# A minibinder against a Bacteroidales helix-turn-helix protein

This site mixes chemistries that are hard to satisfy together. Leucines and isoleucines lie among glutamates and glutamines on a helical face, and nearby loops and strands add aromatic and charged groups. A binder has to cover nonpolar surface without leaving polar groups stranded. The target is a helix-turn-helix domain-containing protein from Bacteroidales, and the binder is an 87-residue helical miniprotein. All structures and binding effects here are model predictions, and experiments might show otherwise.

Target sequence: MNNNKKQSEREILEEILQTLTEQKKTLEMIVPNPLRIYNNKEIMELLGVKDKYLKKLRDNGYLGFSREGDKYWYTQKDVDCFLHSFHYEPFNSDKN

Starting design: SIEQAEIRLARLWNRLNRPHDSPEFQNLVRRYRRRRNGEEEEEEDEEDDEDVVRRLQRFKRRFLRIIAEQNEAARELIRARRRAAQQ

Predicted structure:
Amino acid sequence: MNNNKKQSEREILEEILQTLTEQKKTLEMIVPNPLRIYNNKEIMELLGVKDKYLKKLRDNGYLGFSREGDKYWYTQKDVDCFLHSFHYEPFNSDKN
Amino acid sequence: SIEQAEIRLARLWNRLNRPHDSPEFQNLVRRYRRRRNGEEEEEEDEEDDEDVVRRLQRFKRRFLRIIAEQNEAARELIRARRRAAQQ
Repeated sequence: MNNNKKQSEREILEEILQTLTEQKKTLEMIVPNPLRIYNNKEIMELLGVKDKYLKKLRDNGYLGFSREGDKYWYTQKDVDCFLHSFHYEPFNSDKN
Repeated sequence: SIEQAEIRLARLWNRLNRPHDSPEFQNLVRRYRRRRNGEEEEEEDEEDDEDVVRRLQRFKRRFLRIIAEQNEAARELIRARRRAAQQ
């Protein structure tokens, strides 16, 4: 009745990994694909830009964002829309 | 709103990823996988097993707290979707 056993390192880690895997599957069923969100550091690395240029992109309306106080977040949709707006078709593309 | 609920859920997902992707946690995962796949040449750091267990318990508590918040945010999203679908 009383549980006196201690979990081993292996048991704890296996439980953690299984729990995270199950949670990921559950959330993906609820919100497929759009869980990717970036902070300023991540977006700077993704786009290859530094803080000043990122601010220009926000201020000029080229990159969508969400803001709460002094914190900024960017969705995958924000990134995709930005890249689509500045896409240049290859010159050798015979698409019409 | 649905969009606000989706953003909240994504923020919680990123919050979960931070400790998961940390070098400390990933080192523990690699240690486990090496031991599971075979024990050839485990001349690893002789970290105290008690210290490893304590670190894992701390990670577990942190993950469970974030998961609980994720589940609450998911319920809010489902409710928002149901309200929108009733138009």

Each design is made from, and compared with, the best design so far. Replacements always refer to binder residues.

## The helical face and its flanks

With Ala10Ile and Lys60Asp, predicted affinity sinks far below that of the starting design, and the model cannot place the binder reliably. Ala10, in binder helix 1, lies against target Leu35 and Ile37, where a branched side chain may not fit. Lys60, in helix 3, covers target Ile16 and forms a salt bridge with Glu15, which aspartate would repel. Either change could be responsible.

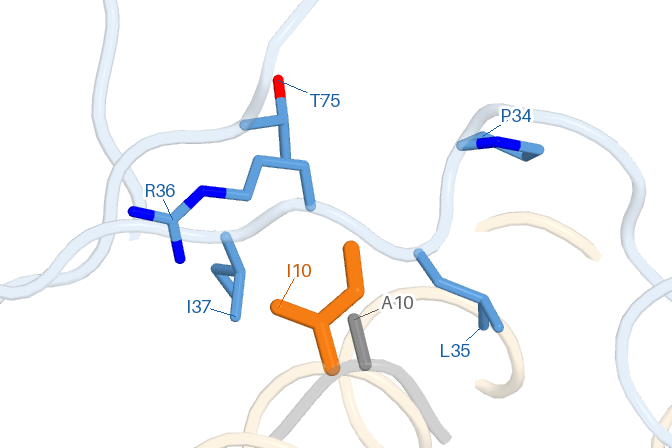
Ala10Ile laid onto the earlier pose near target Leu35 and Ile37, with the old side chain gray, the new one orange and target residues blue. Throughout, dashed lines are the polar contacts of just the one model drawn; the description keeps to bonds found in a majority of the models.

Phe25Tyr with Arg81Leu appears to compromise binding severely in the prediction, leaving no trustworthy pose. Phe25, in helix 2, rests on target Leu13 and Ile16, a nonpolar setting that may not suit a hydroxyl. Arg81, late in helix 3, hydrogen-bonds to the backbone of target Ile30, which a leucine side chain cannot do.

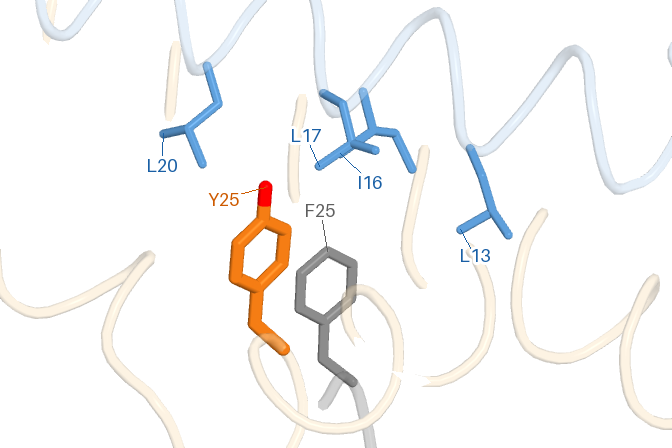
Phe25Tyr with target Leu13, Ile16, Leu17 and Leu20.

According to the model, Leu16Asn probably impairs recognition of the target greatly. Leu16, in helix 1, meets target Leu20, and the variant has no dependable placement. As this replacement comes alone, it suggests that the position needs hydrocarbon: an amide gives up water there with little to gain in return.

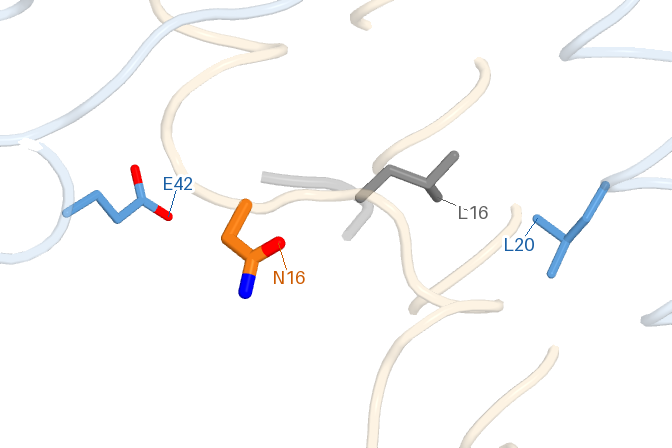
Leu16Asn laid onto the earlier pose, with target Leu20 and Glu42.

Phe63Leu changes helix 3, and what follows is a predicted loss of binding. Leucine keeps the ring's contacts with target Ile16 and Leu20 and also reaches Thr19. Elsewhere, binder Phe59 meets target Ile16 and binder Arg18 pairs with target Glu42, while binder Arg31 loses its salt bridge to target Glu9. The contacts give no clear cause, though the broad ring may fill this spot better.

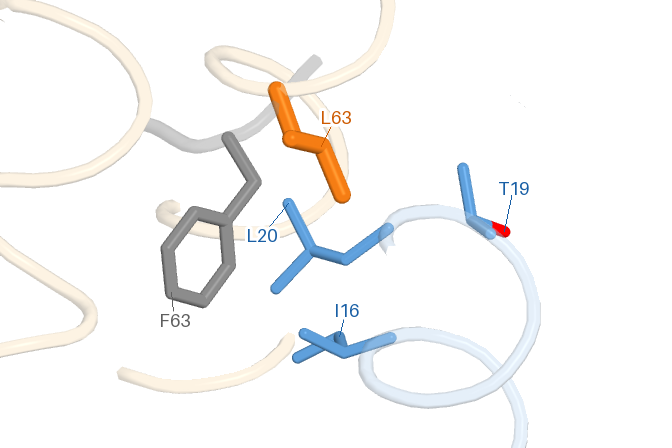
Phe63Leu with target Ile16, Thr19 and Leu20.

## Target Gln23 and the surrounding helical surface

The computed call on Asn71Gln is unfavorable. Asn71, in helix 3, hydrogen-bonds to target Gln23, whereas glutamine only grazes it. The extra methylene seems to carry the amide out of position.

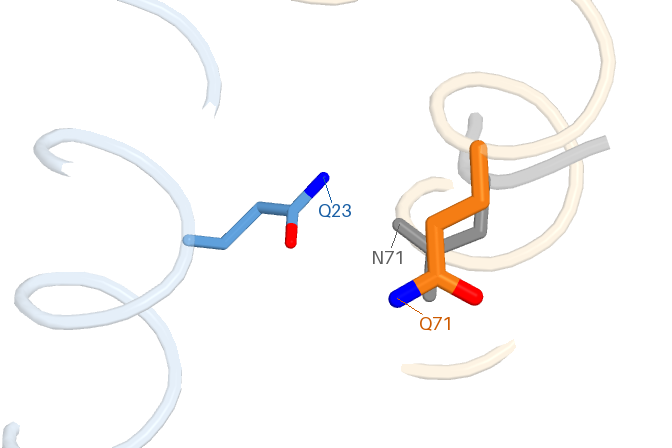
Asn71Gln with target Gln23.

The Asn71Asp variant's modelled affinity also falls below that of the best design so far. Aspartate retains a hydrogen bond to target Gln23, so the contacts do not explain the drop. Taken with the glutamine result, it suggests a preference for a side chain that is both short and neutral.

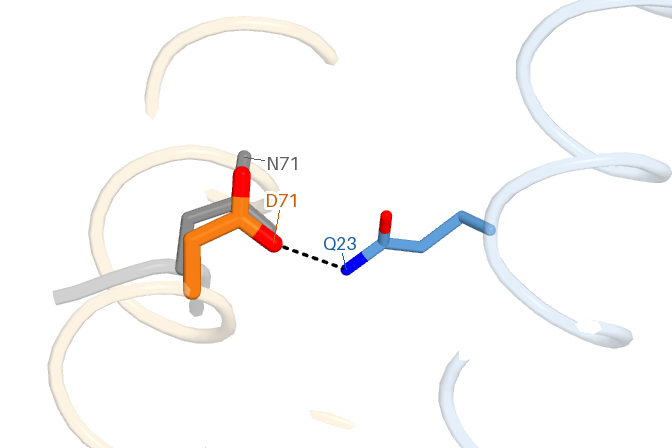
Asn71Asp with target Gln23.

Tyr32Asn appears to weaken predicted binding sharply. Tyr32, in helix 2, lies across target Arg10, Leu13 and Glu14 and hydrogen-bonds to Glu14. With asparagine the model finds no convincing complex, plausibly because so short a side chain supplies neither the ring's surface nor the hydroxyl's reach.

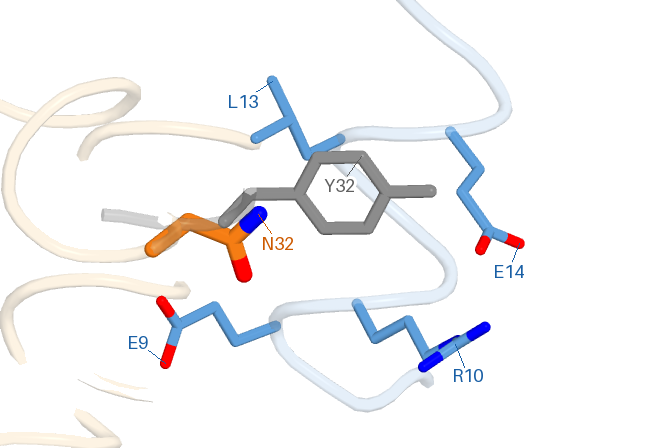
Tyr32Asn laid onto the earlier pose, with target Glu9, Arg10, Leu13 and Glu14.

In the model, Asn14Gln with Lys60Leu probably does great harm to recognition, and the pose becomes uncertain. Asn14, in helix 1, only brushes target Arg36 and Ile37. Leucine at 60 cannot form the salt bridge to target Glu15, which makes it the likelier cause, although the pairing leaves this unproven.

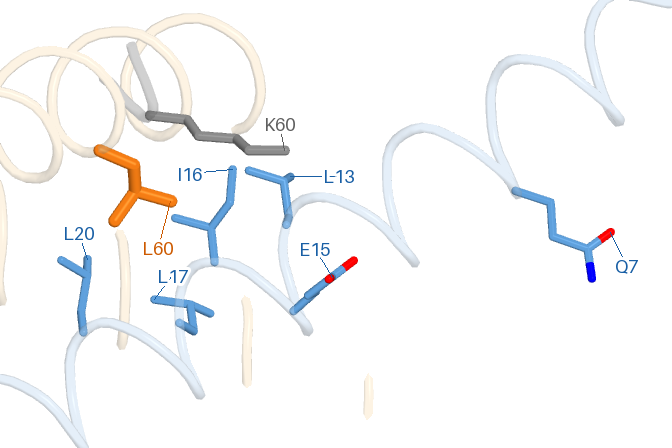
Lys60Leu with target Leu13, Glu15, Ile16 and neighboring residues.

The binder next takes Phe63Arg, and binding is expected to suffer. Arginine gives up target Ile16 and scarcely reaches Leu20. New contacts elsewhere, including a salt bridge from binder Glu42 to target Arg10, do not make up the difference. Since leucine also falls short, this nonpolar patch seems best served by the aromatic ring.

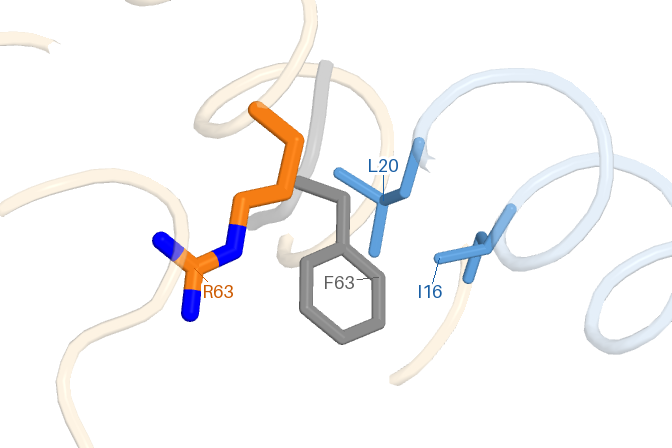
Phe63Arg with target Ile16 and Leu20.

Leu56Met with Ile67Phe is judged strongly unfavorable for predicted binding, with no reliable pose to inspect. In helix 3, Leu56 nestles among target Glu9, Ile12 and Leu13, and Ile67 leans on target Gln23. Both replacements remain hydrophobic, so shape may be the problem at either position.

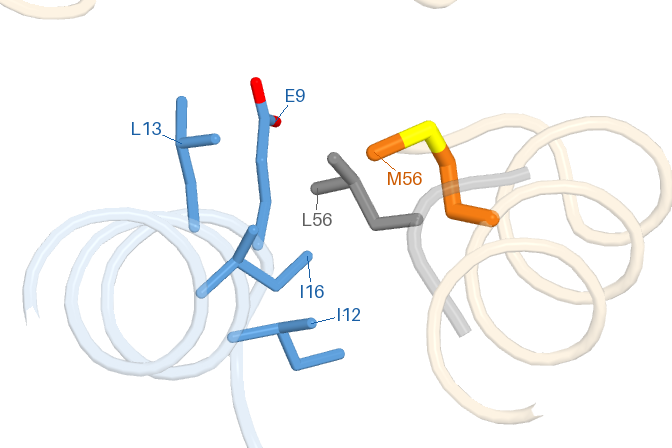
Leu56Met laid onto the earlier pose, with target Glu9, Ile12, Leu13 and Ile16.

With Trp13Ala and Lys60Ala, computed affinity drops far below that of the best design so far, and the binder's position is unresolved. Trp13, in helix 1, covers target Lys24, Leu27 and Leu35, while Lys60 engages target Glu15 and Ile16. Alanine removes most of each side chain, and the two losses cannot be separated here.

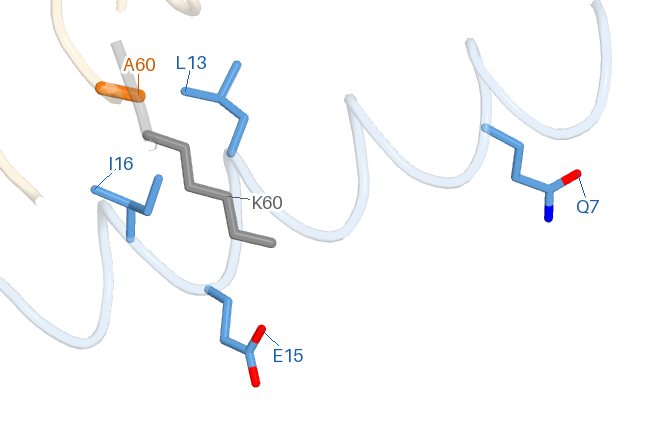
Lys60Ala with target Gln7, Leu13, Glu15 and Ile16.

Leu28Phe with Gln70Phe appears to cost much of the predicted binding, and no credible pose emerges. Leu28, in helix 2, makes only glancing contact with target Leu13. Gln70, in helix 3, hydrogen-bonds to target Gln23 and lies against Leu27. Phenylalanine cannot make that bond, and either new ring might crowd the interface. The starting design is still the one carried forward.

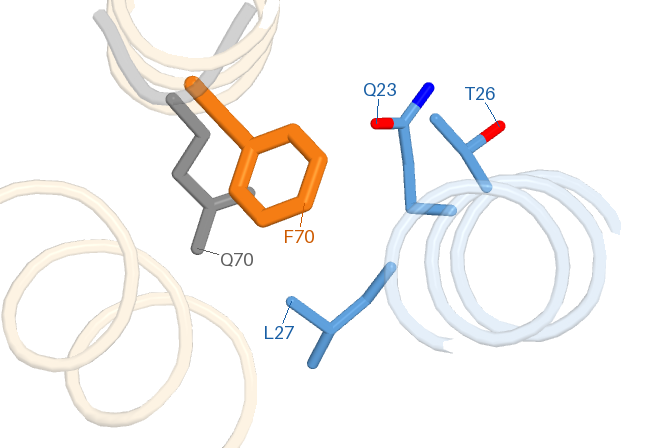
Gln70Phe with target Gln23, Thr26 and Leu27.

## The loops and strands around target Trp73

By the model's account, Arg11Ile with Asn14Tyr probably enhances recognition of the target. Arg11, in helix 1, forms a salt bridge with target Glu68 and touches Trp73. Isoleucine gives up that bridge but contacts both Ile37 and Trp73. Where Asn14 hardly meets the target, tyrosine lies against Ile37, Glu42 and Trp73 and hydrogen-bonds to Asn39 and Glu42. Binder Ile7 also gains contact with target Thr75.

The pair seems to cover a nonpolar patch while the tyrosine satisfies its polar rim, though neither replacement can be credited alone. Both are carried forward in what is now the best design so far.

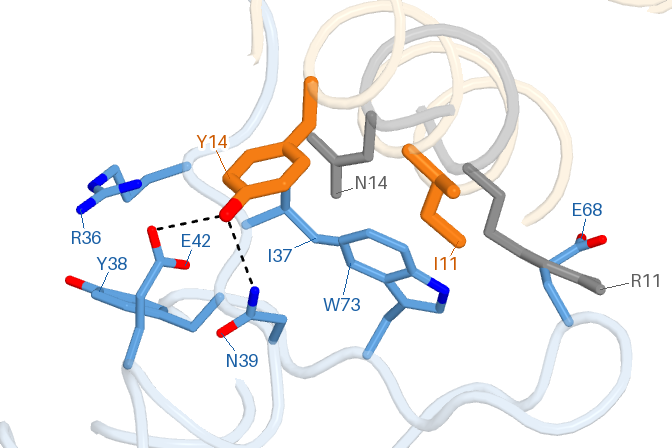
Asn14Tyr and Arg11Ile with target Ile37, Asn39, Glu42, Glu68 and Trp73.

Ile7Glu alters helix 1, and the predicted result is weaker binding. Isoleucine touches target Leu35 and Thr75; glutamate keeps Leu35 but trades Thr75 for Lys77. Binder Ile11 moves from target Ile37 and Trp73 to Ser66 and Thr75, and binder Tyr14 no longer rests against target Glu42. A nonpolar residue at 7 may help keep these neighbors seated.

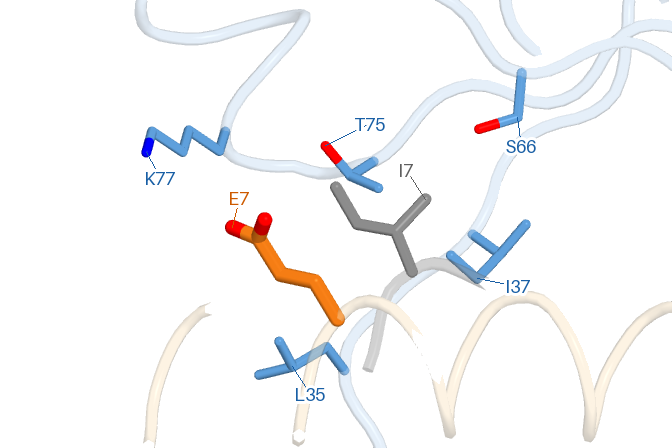
Ile7Glu with target Leu35, Ile37, Ser66, Thr75 and Lys77.

For Arg15Val, the model's verdict is unfavorable. Both side chains touch target Trp73 from helix 1, so the contacts leave the cause open. Arginine's reach and charge may suit this area, near target Glu68, and valine is also a poorer helix former.

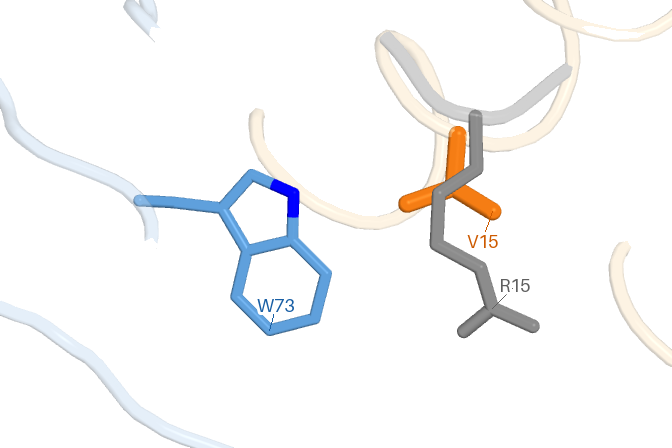
Arg15Val with target Trp73.

## Across both surfaces

With Tyr14Arg and Gln70Met, predicted affinity probably stays level with the best design so far. Arginine keeps contact with target Ile37 and Trp73, hydrogen-bonds to the Ile37 backbone and forms a salt bridge with Glu42, but lacks tyrosine's bond to Asn39. Methionine touches target Gln23 without glutamine's hydrogen bond or its contact with Leu27, and binder Asn71 loses its own bond to Gln23. Both replacements may be tolerated, or a gain may offset a loss. Neither is kept.

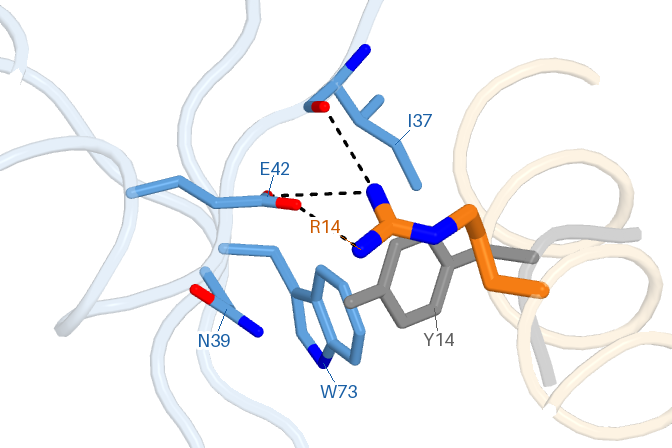
Tyr14Arg with target Ile37, Asn39, Glu42 and Trp73.

Leu56Val with Ile67Asn appears to undermine modelled binding badly. Valine reaches only target Ile12, losing Glu9 and Leu13. Asparagine touches target Thr19 and Gln23 and adds a hydrogen bond to Gln23, yet binder Tyr32 loses its contact with target Arg10 and its bond to Glu14. The shorter residue at 56 may loosen this end of the interface, but positions 56 and 67 are only ever changed together.

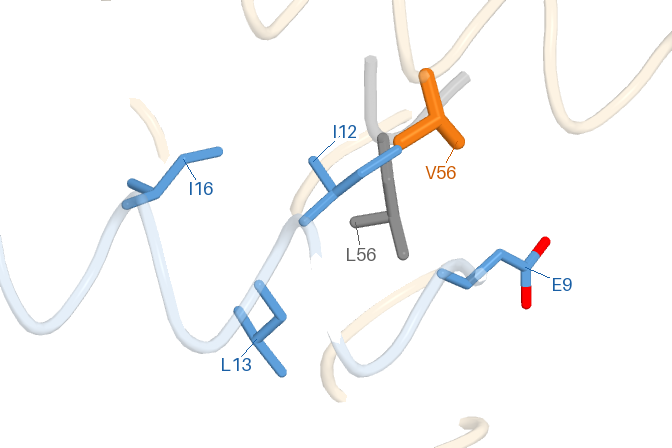
Leu56Val with target Glu9, Ile12, Leu13 and Ile16.

The model suggests that Trp13Glu improves recognition of the target. Tryptophan lies against target Lys24 and Leu27, while glutamate just skims Pro34, so no new contact at this position accounts for the gain. Removing a bulky ring might let helix 1 settle more comfortably. The result also points toward Lys60Ala as the trouble in the earlier double-alanine design, although the background and the residue at 13 differ. Trp13Glu is carried forward.

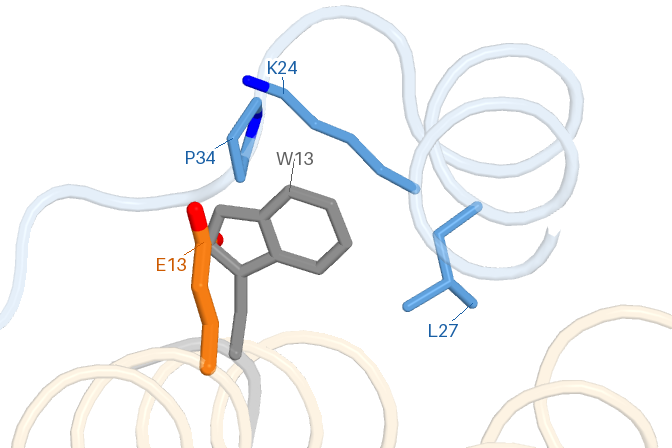
Trp13Glu with target Lys24, Leu27 and Pro34.

Tyr14Gln and Lys60Leu are introduced together, and a large predicted loss of binding follows. Glutamine still touches target Ile37 and hydrogen-bonds to its backbone, Glu42 and Trp73, but has no ring to lay against Trp73. Leucine contacts target Leu13 and Ile16 and forfeits the salt bridge to Glu15. The pose shifts, and binder Phe25 leaves target Leu13 and Ile16. Either replacement could contribute, so the previous design stands.

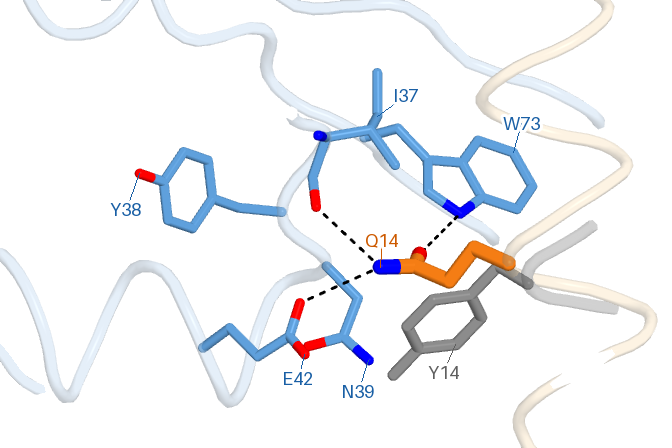
Tyr14Gln with target Ile37, Asn39, Glu42 and Trp73.

## What the target wants from a binder

The best design overall carries Arg11Ile, Trp13Glu and Asn14Tyr. It is predicted to bind far better than the starting design, and the model is confident in its interface.

Final design: SIEQAEIRLAILEYRLNRPHDSPEFQNLVRRYRRRRNGEEEEEEDEEDDEDVVRRLQRFKRRFLRIIAEQNEAARELIRARRRAAQQ

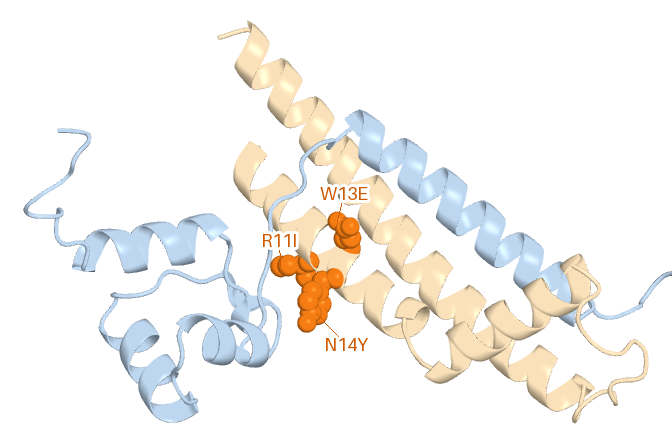
The whole final complex, with the target pale blue, the binder pale orange and side chains that differ from the start as orange spheres.

On the helical face, the predictions favor well-fitted nonpolar side chains over target Ile12, Leu13, Ile16 and Leu20. Single replacements support binder Leu16 and Phe63, while the case for Phe25 and Leu56 rests on paired changes. Around this core they favor polar partners of the right length: binder Tyr32 for target Glu14, Asn71 for target Gln23, and probably Lys60 for target Glu15. Every design that replaces Lys60 is predicted to bind much more weakly, though each also carries a second change.

Around target Ile37 and Trp73, the predictions favor isoleucine at binder positions 7 and 11, and arginine at 15, which pairs with target Glu68 in the final design. Position 14 suits a large side chain that covers the patch and also bonds to target Glu42, as tyrosine does and arginine may. At position 13, glutamate is preferred to tryptophan despite touching less of the target.

The predictions argue against polar or charged residues in the nonpolar core, smaller side chains at 32 and 63, and a longer or acidic residue at 71. They also caution against treating an added contact as an improvement, especially when established contacts nearby are disturbed.